User: The target is a bacterial SMI1/KNR4 family protein.

Target sequence: MIPYGLSPDQFCQRYRRHLQRTTPTTIDKFRTLLARALPDEPLTGEVQLFLGEDGLDVPEAWLYLSGENNKVDASDPTLFAGKAMDLQLGLQSIPEFDLAYFEGDFGGVTLMANTLKSWLAECWWKAGGWSWPVALTLAVHDGFDDGERIALTETA

Starting minibinder sequence: GSLPEKERELRKKLRKLKKELSEKGISIDVIMNDDEKGLPSALVYVSVPLSRVSIVREIVNEIFAEDYNINIEVKENSATVFVKQKEQ

Here is the predicted structure of the unmutated complex.
């Protein structure tokens, strides 16, 4: 149990430390994704973060891609085939914060959503994702965050 | 329901599948796509030895069979689960 009493900045840093346990694995997964073959066409997309109905579930990230040929043979595992892909990042459950962080006026769900979004973007950039030829943004799906989309790639 | 609602419901069931299989030490890869009618469908690649496929089949049917048509193709060290909307 992490007791109530942290400032917003301390709360965010505690959560970032938690996420950093998975940084190497997340970077490796992004490097594998970046090595996949893409259709020879302009692609746009978004990584969407899902935090669950109340914002406190284990986070999941899905990659949504749009392109005319993105729906080619889904049985070919070497092609990026599909509308949406669960990135399988294996993100950890949230830390055992006191419930007071998530109730009342502290705003813990929003602080965690913004921290997660920023951390994931950093992992993507460290994996070399900025130059990926997909116009790609990152967003939190459920509206718990500041509402800002992060450009993950130069063409976004 | 609408297509966004159908996609959300399928994603929720895929999350439940991932959780239940992970609790049994079984990893999956999930791709969501549209079927020939434009409705949300999924392909689930399951890394599992043949001796454990029955566990996968049981969990998949429990989660999906009421609302979806399920086909499972089995190989020695993997299974592919096809999840499609029911016709009608």
């Amino acid at each position: 149990m992490i007791p109530y009493g942290l400032s917003p900045d301390q709360f965010c840093q505690r959560y970032r430390r938690h996420l950093q346990r998975t940084t190497p694995t997340t970077i490796d997964k992004f490097r594998t994704l970046l090595a996949r073959a893409l259709p020879d066409e302009p692609l746009t997309g978004e990584v969407q973060l899902f935090l669950g109905e109340d914002g406190l579930d284990v986070p999941e990230a899905w990659l949504y891609l749009s392109g005319e040929n993105n729906k080619v043979d889904a049985s070919d595992p070497t092609l990026f085939a599909g509308k949406a892909m669960d990135l399988q990042l294996g993100l950890q459950s949230i830390p055992e914060f006191d419930l007071a962080y998530f109730e009342g006026d502290f705003g813990g769900v929003t602080l965690m959503a913004n921290t997660l979004k920023s951390w994931l973007a950093e992992c993507w950039w460290k994996a070399g994702g900025w130059s990926w030829p997909v116009a790609l943004t990152l967003a939190v799906h459920d509206g718990f965050d500041d509402g800002e989309r992060i450009a993950l790639t130069e063409t976004a | 329901g609408s297509l966004p609602e159908k996609e959300r419901e399928l994603r929720k069931k895929l999350r439940k599948l991932k959780k239940e299989l992970s609790e049994k030490g079984i990893s999956i890869d999930v791709i969501m796509n549209d079927d020939e009618k434009g409705l949300p469908s999924a392909l689930v690649y399951v890394s599992v030895p043949l001796s454990r496929v029955s566990i996968v089949r049981e969990i998949v049917n429990e989660i999906f069979a009421e609302d979806y048509n399920i086909n499972i193709e089995v190989k020695e060290n993997s299974a592919t689960v096809f999840v499609k909307q029911k016709e009608q």

Advisor: All structures and binding outcomes discussed here are computed, not measured.

User: What comes of changing the binder's isoleucine 31 to phenylalanine?

Advisor: Predicted affinity rises, and this candidate becomes the parent sequence. On the binder's first strand, Ile31 only grazes the target's Ala81, Gly82 and Ala84, whereas Phe31 rests against target Phe80, Ala81 and Met85. The ring probably covers a hydrophobic patch that isoleucine cannot quite reach.

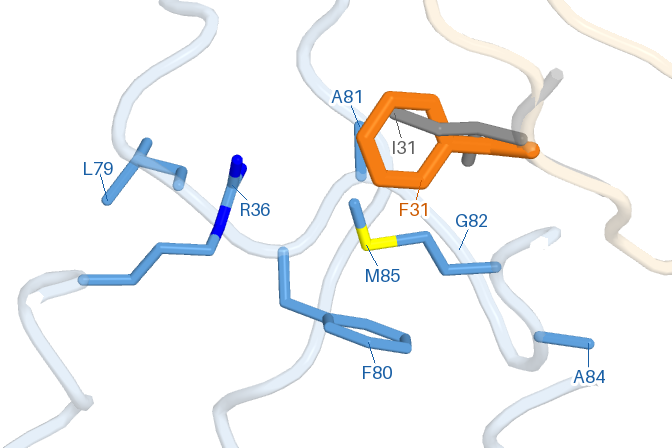
Isoleucine 31 (gray) to phenylalanine (orange), with target residues including Phe80, Ala81 and Met85 in blue. Throughout, dashed lines are the polar contacts of just the one model drawn; the text goes by what most predictions agree on, which may be fewer bonds.

User: What about glutamate 7 to methionine together with arginine 8 to lysine?

Advisor: Predicted affinity falls sharply, so the parent sequence stays. In the binder's first helix, Glu7 makes a hydrogen bond to target Tyr64 and a salt bridge to target Lys83, while Arg8 pairs with target Glu53. Neither new side chain keeps a stable contact, and this candidate alone cannot show which loss matters more.

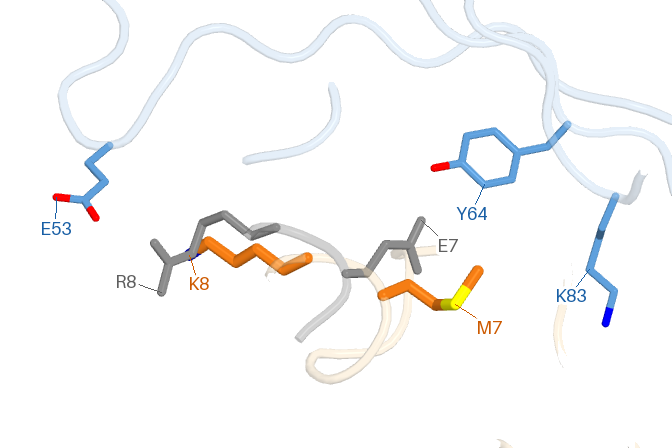
Glutamate 7 to methionine and arginine 8 to lysine, with target Glu53, Tyr64 and Lys83.

User: How does phenylalanine 31 to tryptophan fare?

Advisor: It is predicted to impair binding, and Phe31 is kept. Trp31 still lies against the target's Ala81 and Met85 but loses Phe80. The larger ring system may fit this patch less neatly.

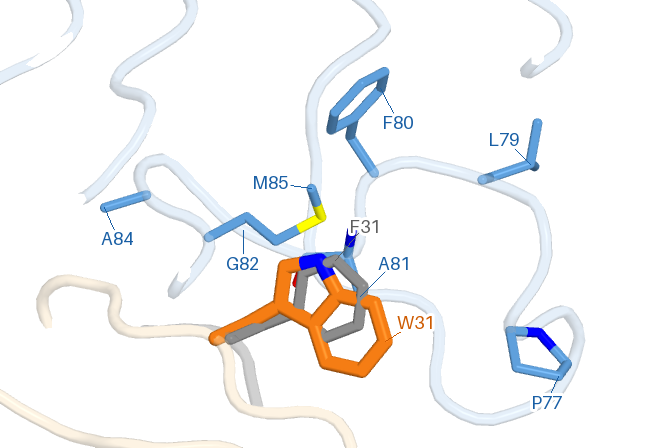
Phenylalanine 31 to tryptophan, with target Phe80, Ala81 and Met85.

User: And arginine 8 to alanine?

Advisor: Predicted affinity is about the same, and the parent sequence stands. Ala8 gives up the salt bridge to target Glu53 with nothing in its place, so that pairing appears dispensable. This points to the loss of binder Glu7 as the likelier problem in the earlier double replacement.

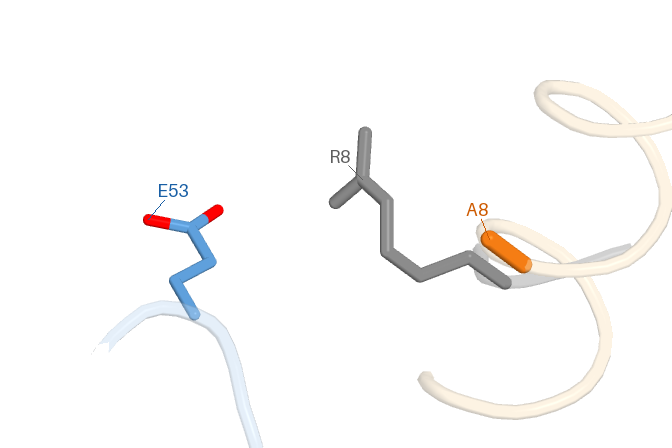
Arginine 8 to alanine, with target Glu53.

User: What happens with leucine 14 to lysine plus valine 30 to lysine?

Advisor: Predicted affinity is much lower, and neither replacement is kept. In the parent sequence, Leu14 on the first helix lightly brushes target Trp62, and Val30 on the first strand pairs its backbone with that of target Asp86. The candidate cannot be placed reliably on the target, so its contacts are unknown. Putting positive charges at these hydrophobic positions could disturb either the interface or the binder's own fold.

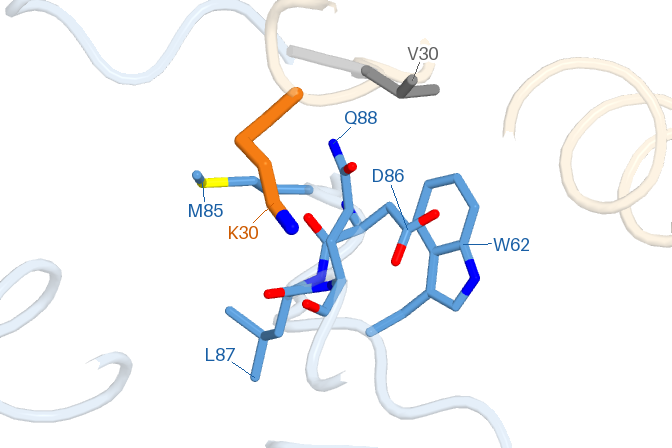
Valine 30 to lysine, overlaid on the parent sequence's pose, with target Trp62, Met85 and Asp86.

User: How about arginine 8 to tyrosine with lysine 18 to glutamate?

Advisor: Predicted affinity hardly moves, leaving the parent sequence in place. Tyr8 loses the bridge to target Glu53 and only skims target Asp57. Further along the helix, Glu18 stays against target Gln88 but lacks the lysine's salt bridge to target Asp86. Meanwhile, binder Asp29 gains a bridge to target Arg36, which might offset any cost.

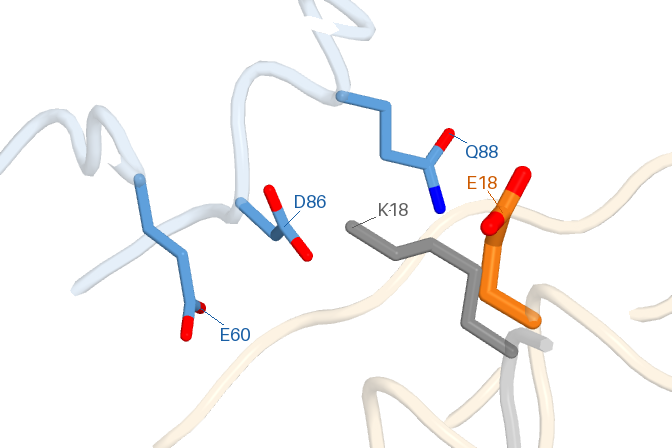
Lysine 18 to glutamate, with target Glu60, Asp86 and Gln88.

User: What does arginine 15 to lysine do?

Advisor: It leaves predicted affinity essentially unchanged, so Arg15 remains. From the first helix, either side chain lies against target Glu60 and forms a salt bridge with it. A long, positive side chain seems sufficient here.

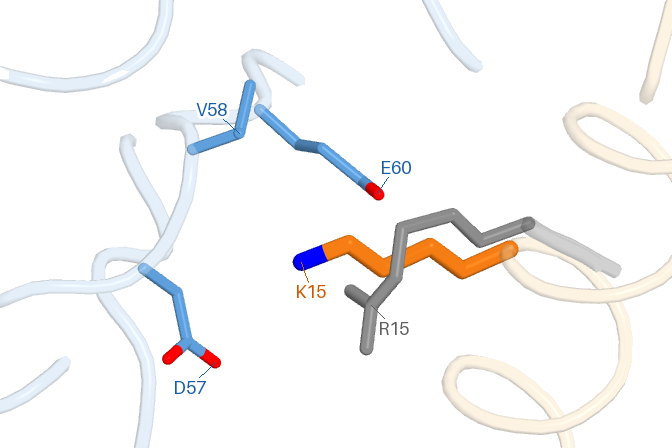
Arginine 15 to lysine, with target Asp57, Val58 and Glu60.

User: And aspartate 29 to glutamate?

Advisor: Predicted affinity is higher, and Glu29 joins Phe31 in the parent sequence. Asp29, on the first strand, makes only glancing contact with target Gln88, while Glu29 forms a salt bridge with target Arg36. The extra methylene group plausibly brings the same charge within easier reach of the arginine.

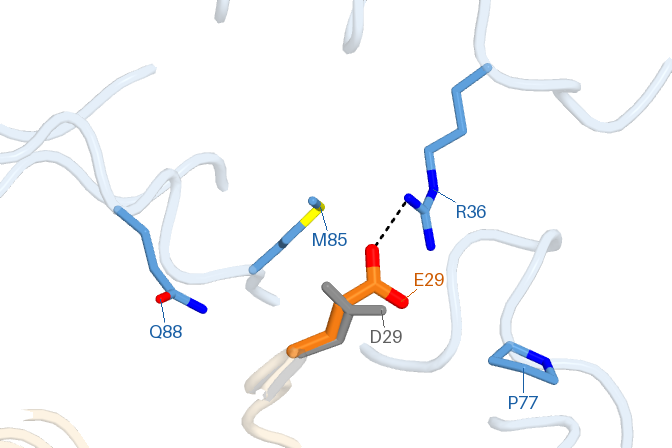
Aspartate 29 to glutamate, with target Arg36 and Gln88.

User: What follows from glutamate 7 to lysine and arginine 15 to asparagine?

Advisor: The pair is predicted to impair binding severely and is dropped. Lys7 loses the glutamate's links to target Tyr64 and Lys83, and Asn15 offers target Glu60 a hydrogen bond in place of a salt bridge and packing.

The binder's strand contacts change too: Phe31 trades target Ala81 for Lys83, Met32 loses its backbone hydrogen bond to that lysine, and Asn33 leaves target Val72. The helix's charge pairs may help seat the whole binder, though the two effects cannot be separated here.

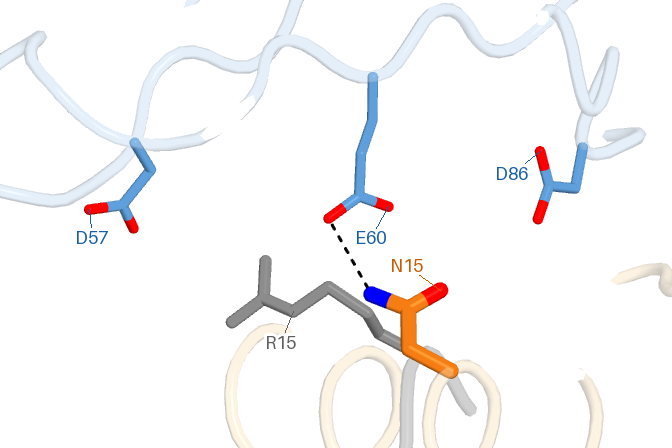
Arginine 15 to asparagine, with target Asp57, Glu60 and Asp86.

User: How does tyrosine 45 to phenylalanine compare?

Advisor: Predicted affinity holds level, and Tyr45 stays. On the binder's second strand, both rings sit against the target's Pro77 and Ala81. Phenylalanine exchanges the hydrogen bond to the backbone of target Ala74 for simple packing, suggesting that the hydroxyl adds little.

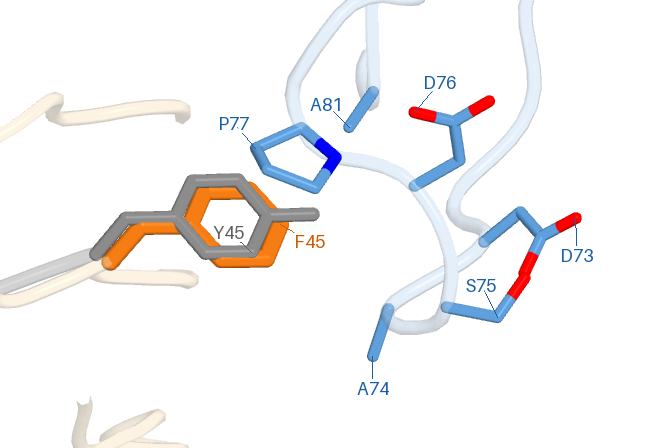
Tyrosine 45 to phenylalanine, with target Ala74, Pro77 and Ala81.

User: What about glutamate 29 to tyrosine?

Advisor: Predicted affinity falls a long way, so the parent sequence keeps Glu29. Tyr29 leans on target Pro77 instead of pairing with target Arg36. Binder Val30 also stops packing against target Asp86, and binder Tyr45 loses its contacts with target Ala74 and Ala81. Both the missing charge and the added bulk may contribute.

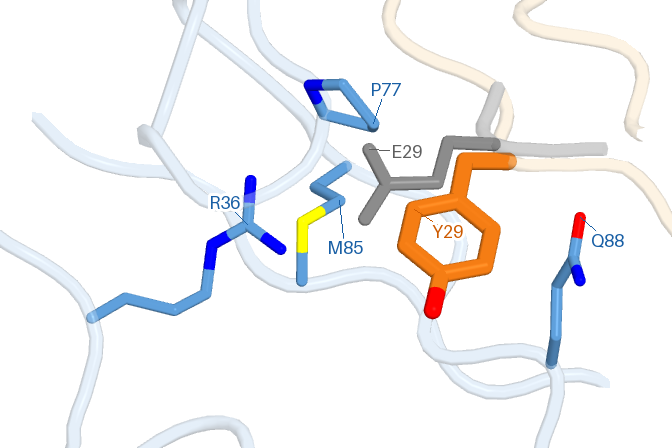
Glutamate 29 to tyrosine, with target Arg36 and Pro77.

User: And arginine 15 to glutamate?

Advisor: This candidate has far lower predicted affinity and is set aside. Glu15 still touches target Glu60, but like charges now meet where there was a salt bridge. Since lysine is tolerated at this position, the charge reversal is the likely cause.

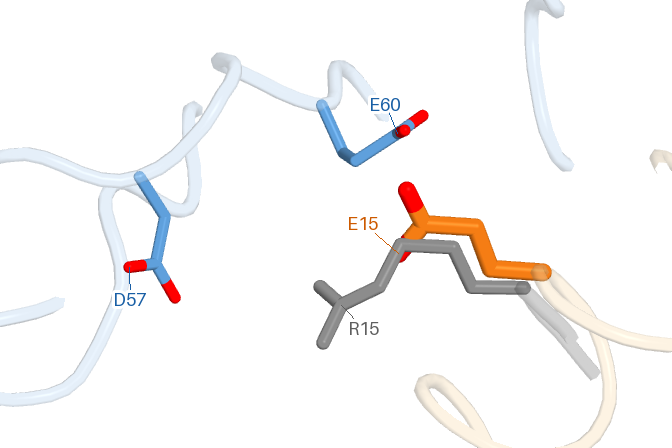
Arginine 15 to glutamate, with target Asp57 and Glu60.

User: What is the result of lysine 18 to leucine with phenylalanine 31 to leucine?

Advisor: Predicted affinity is lower, and the parent sequence is unchanged. Leu18 still meets target Gln88 but cannot make the salt bridges that Lys18 now forms with target Glu60 and Asp86. Leu31 retains target Met85 while losing Phe80 and Ala81. Elsewhere, binder Met32 gains packing against target Ala84, but binder Asp34 and Tyr45 lose theirs against target Lys83 and Ala81, respectively. Poorer coverage of the hydrophobic patch would fit the other results at position 31, although neither replacement is tested alone.

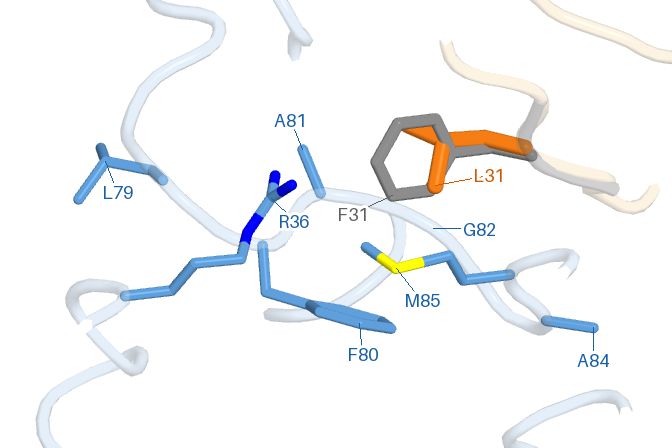
Phenylalanine 31 to leucine, with target Phe80, Ala81 and Met85.

User: How does methionine 32 to tyrosine turn out?

Advisor: Predicted affinity falls, so Met32 is retained. At this first-strand position, tyrosine preserves the contact with target Trp62 and the backbone hydrogen bonds to target Lys83 and Ala84, and adds packing against the latter pair. However, binder Lys18 loses its bridge to target Asp86, binder Val30 no longer presses on that aspartate, and binder Asn33 parts from target Val72. The rigid ring may be accommodated at its neighbours' expense.

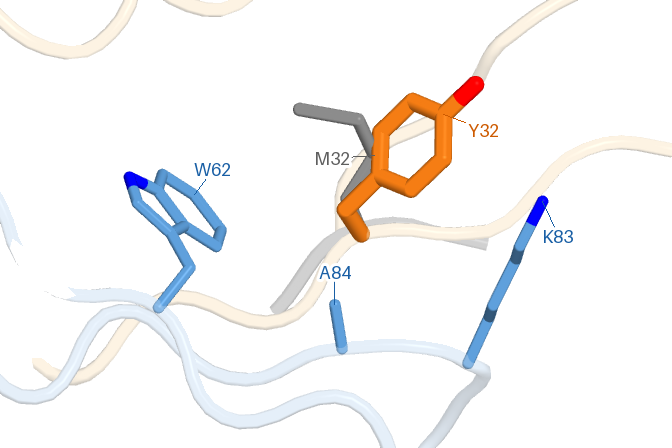
Methionine 32 to tyrosine, with target Trp62, Lys83 and Ala84.

User: What about lysine 18 to arginine with asparagine 33 to aspartate?

Advisor: Together they are predicted to improve binding, and both enter the parent sequence. Arg18 stays against target Gln88 without the lysine's bridges to target Glu60 and Asp86. Asp33, on the first strand, keeps target Gly82 but loses Val72. The hydrogen bonds from binder Glu7 to target Tyr64 and from binder Tyr45 to target Ala74 also disappear. These contacts do not explain the gain, and neither replacement can take the credit alone.

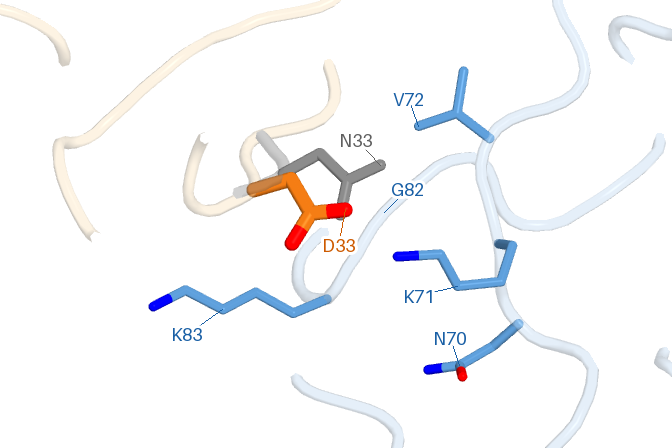
Asparagine 33 to aspartate, with target Lys71, Val72, Gly82 and Lys83.

User: Which candidate is best overall?

Advisor: It is the one combining lysine 18 to arginine, aspartate 29 to glutamate, isoleucine 31 to phenylalanine and asparagine 33 to aspartate. Its predicted affinity is far higher than the starting design's, and its interface is modelled with confidence.

Final sequence: GSLPEKERELRKKLRKLRKELSEKGISIEVFMDDDEKGLPSALVYVSVPLSRVSIVREIVNEIFAEDYNINIEVKENSATVFVKQKEQ

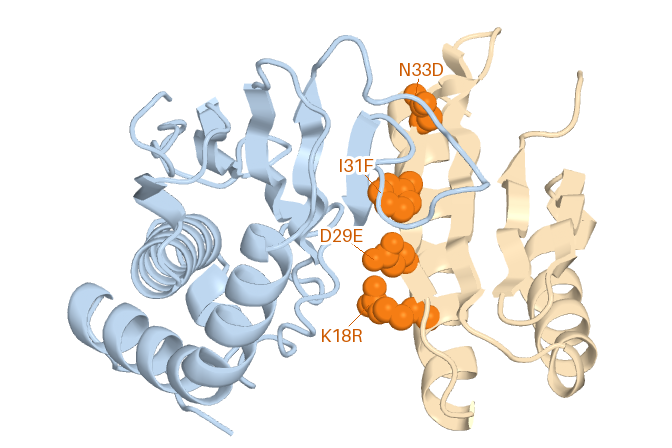
The whole final complex, with the target in pale blue, the binder in pale orange and the side chains that differ from the start as orange spheres.

User: What does this target want from a binder?

Advisor: The predictions favor a strand whose backbone, at binder positions 28, 30 and 32, hydrogen bonds to the target's Gln88, Asp86, Ala84 and Lys83. Along it, they prefer glutamate at 29 for target Arg36, phenylalanine at 31 for target Phe80, Ala81 and Met85, and methionine over tyrosine at 32. Binder Arg11, Leu14, Val30 and Met32 gather around target Trp62, while binder Asp34 pairs with target Lys83.

On the helix, they favor complementary charges: arginine or lysine at 15 for target Glu60, and probably glutamate at 7 for target Lys83. Binder Arg18 and Asp33 are supported only as a pair. Position 8 is permissive, and either tyrosine or phenylalanine serves at 45.

The replacements to avoid, on these predictions, are glutamate at 15, tyrosine at 29 or 32, and tryptophan at 31, where aliphatic side chains also look less suitable. Removing binder Glu7 or putting lysines at 14 and 30 appears costly too, though that evidence comes only from combined replacements.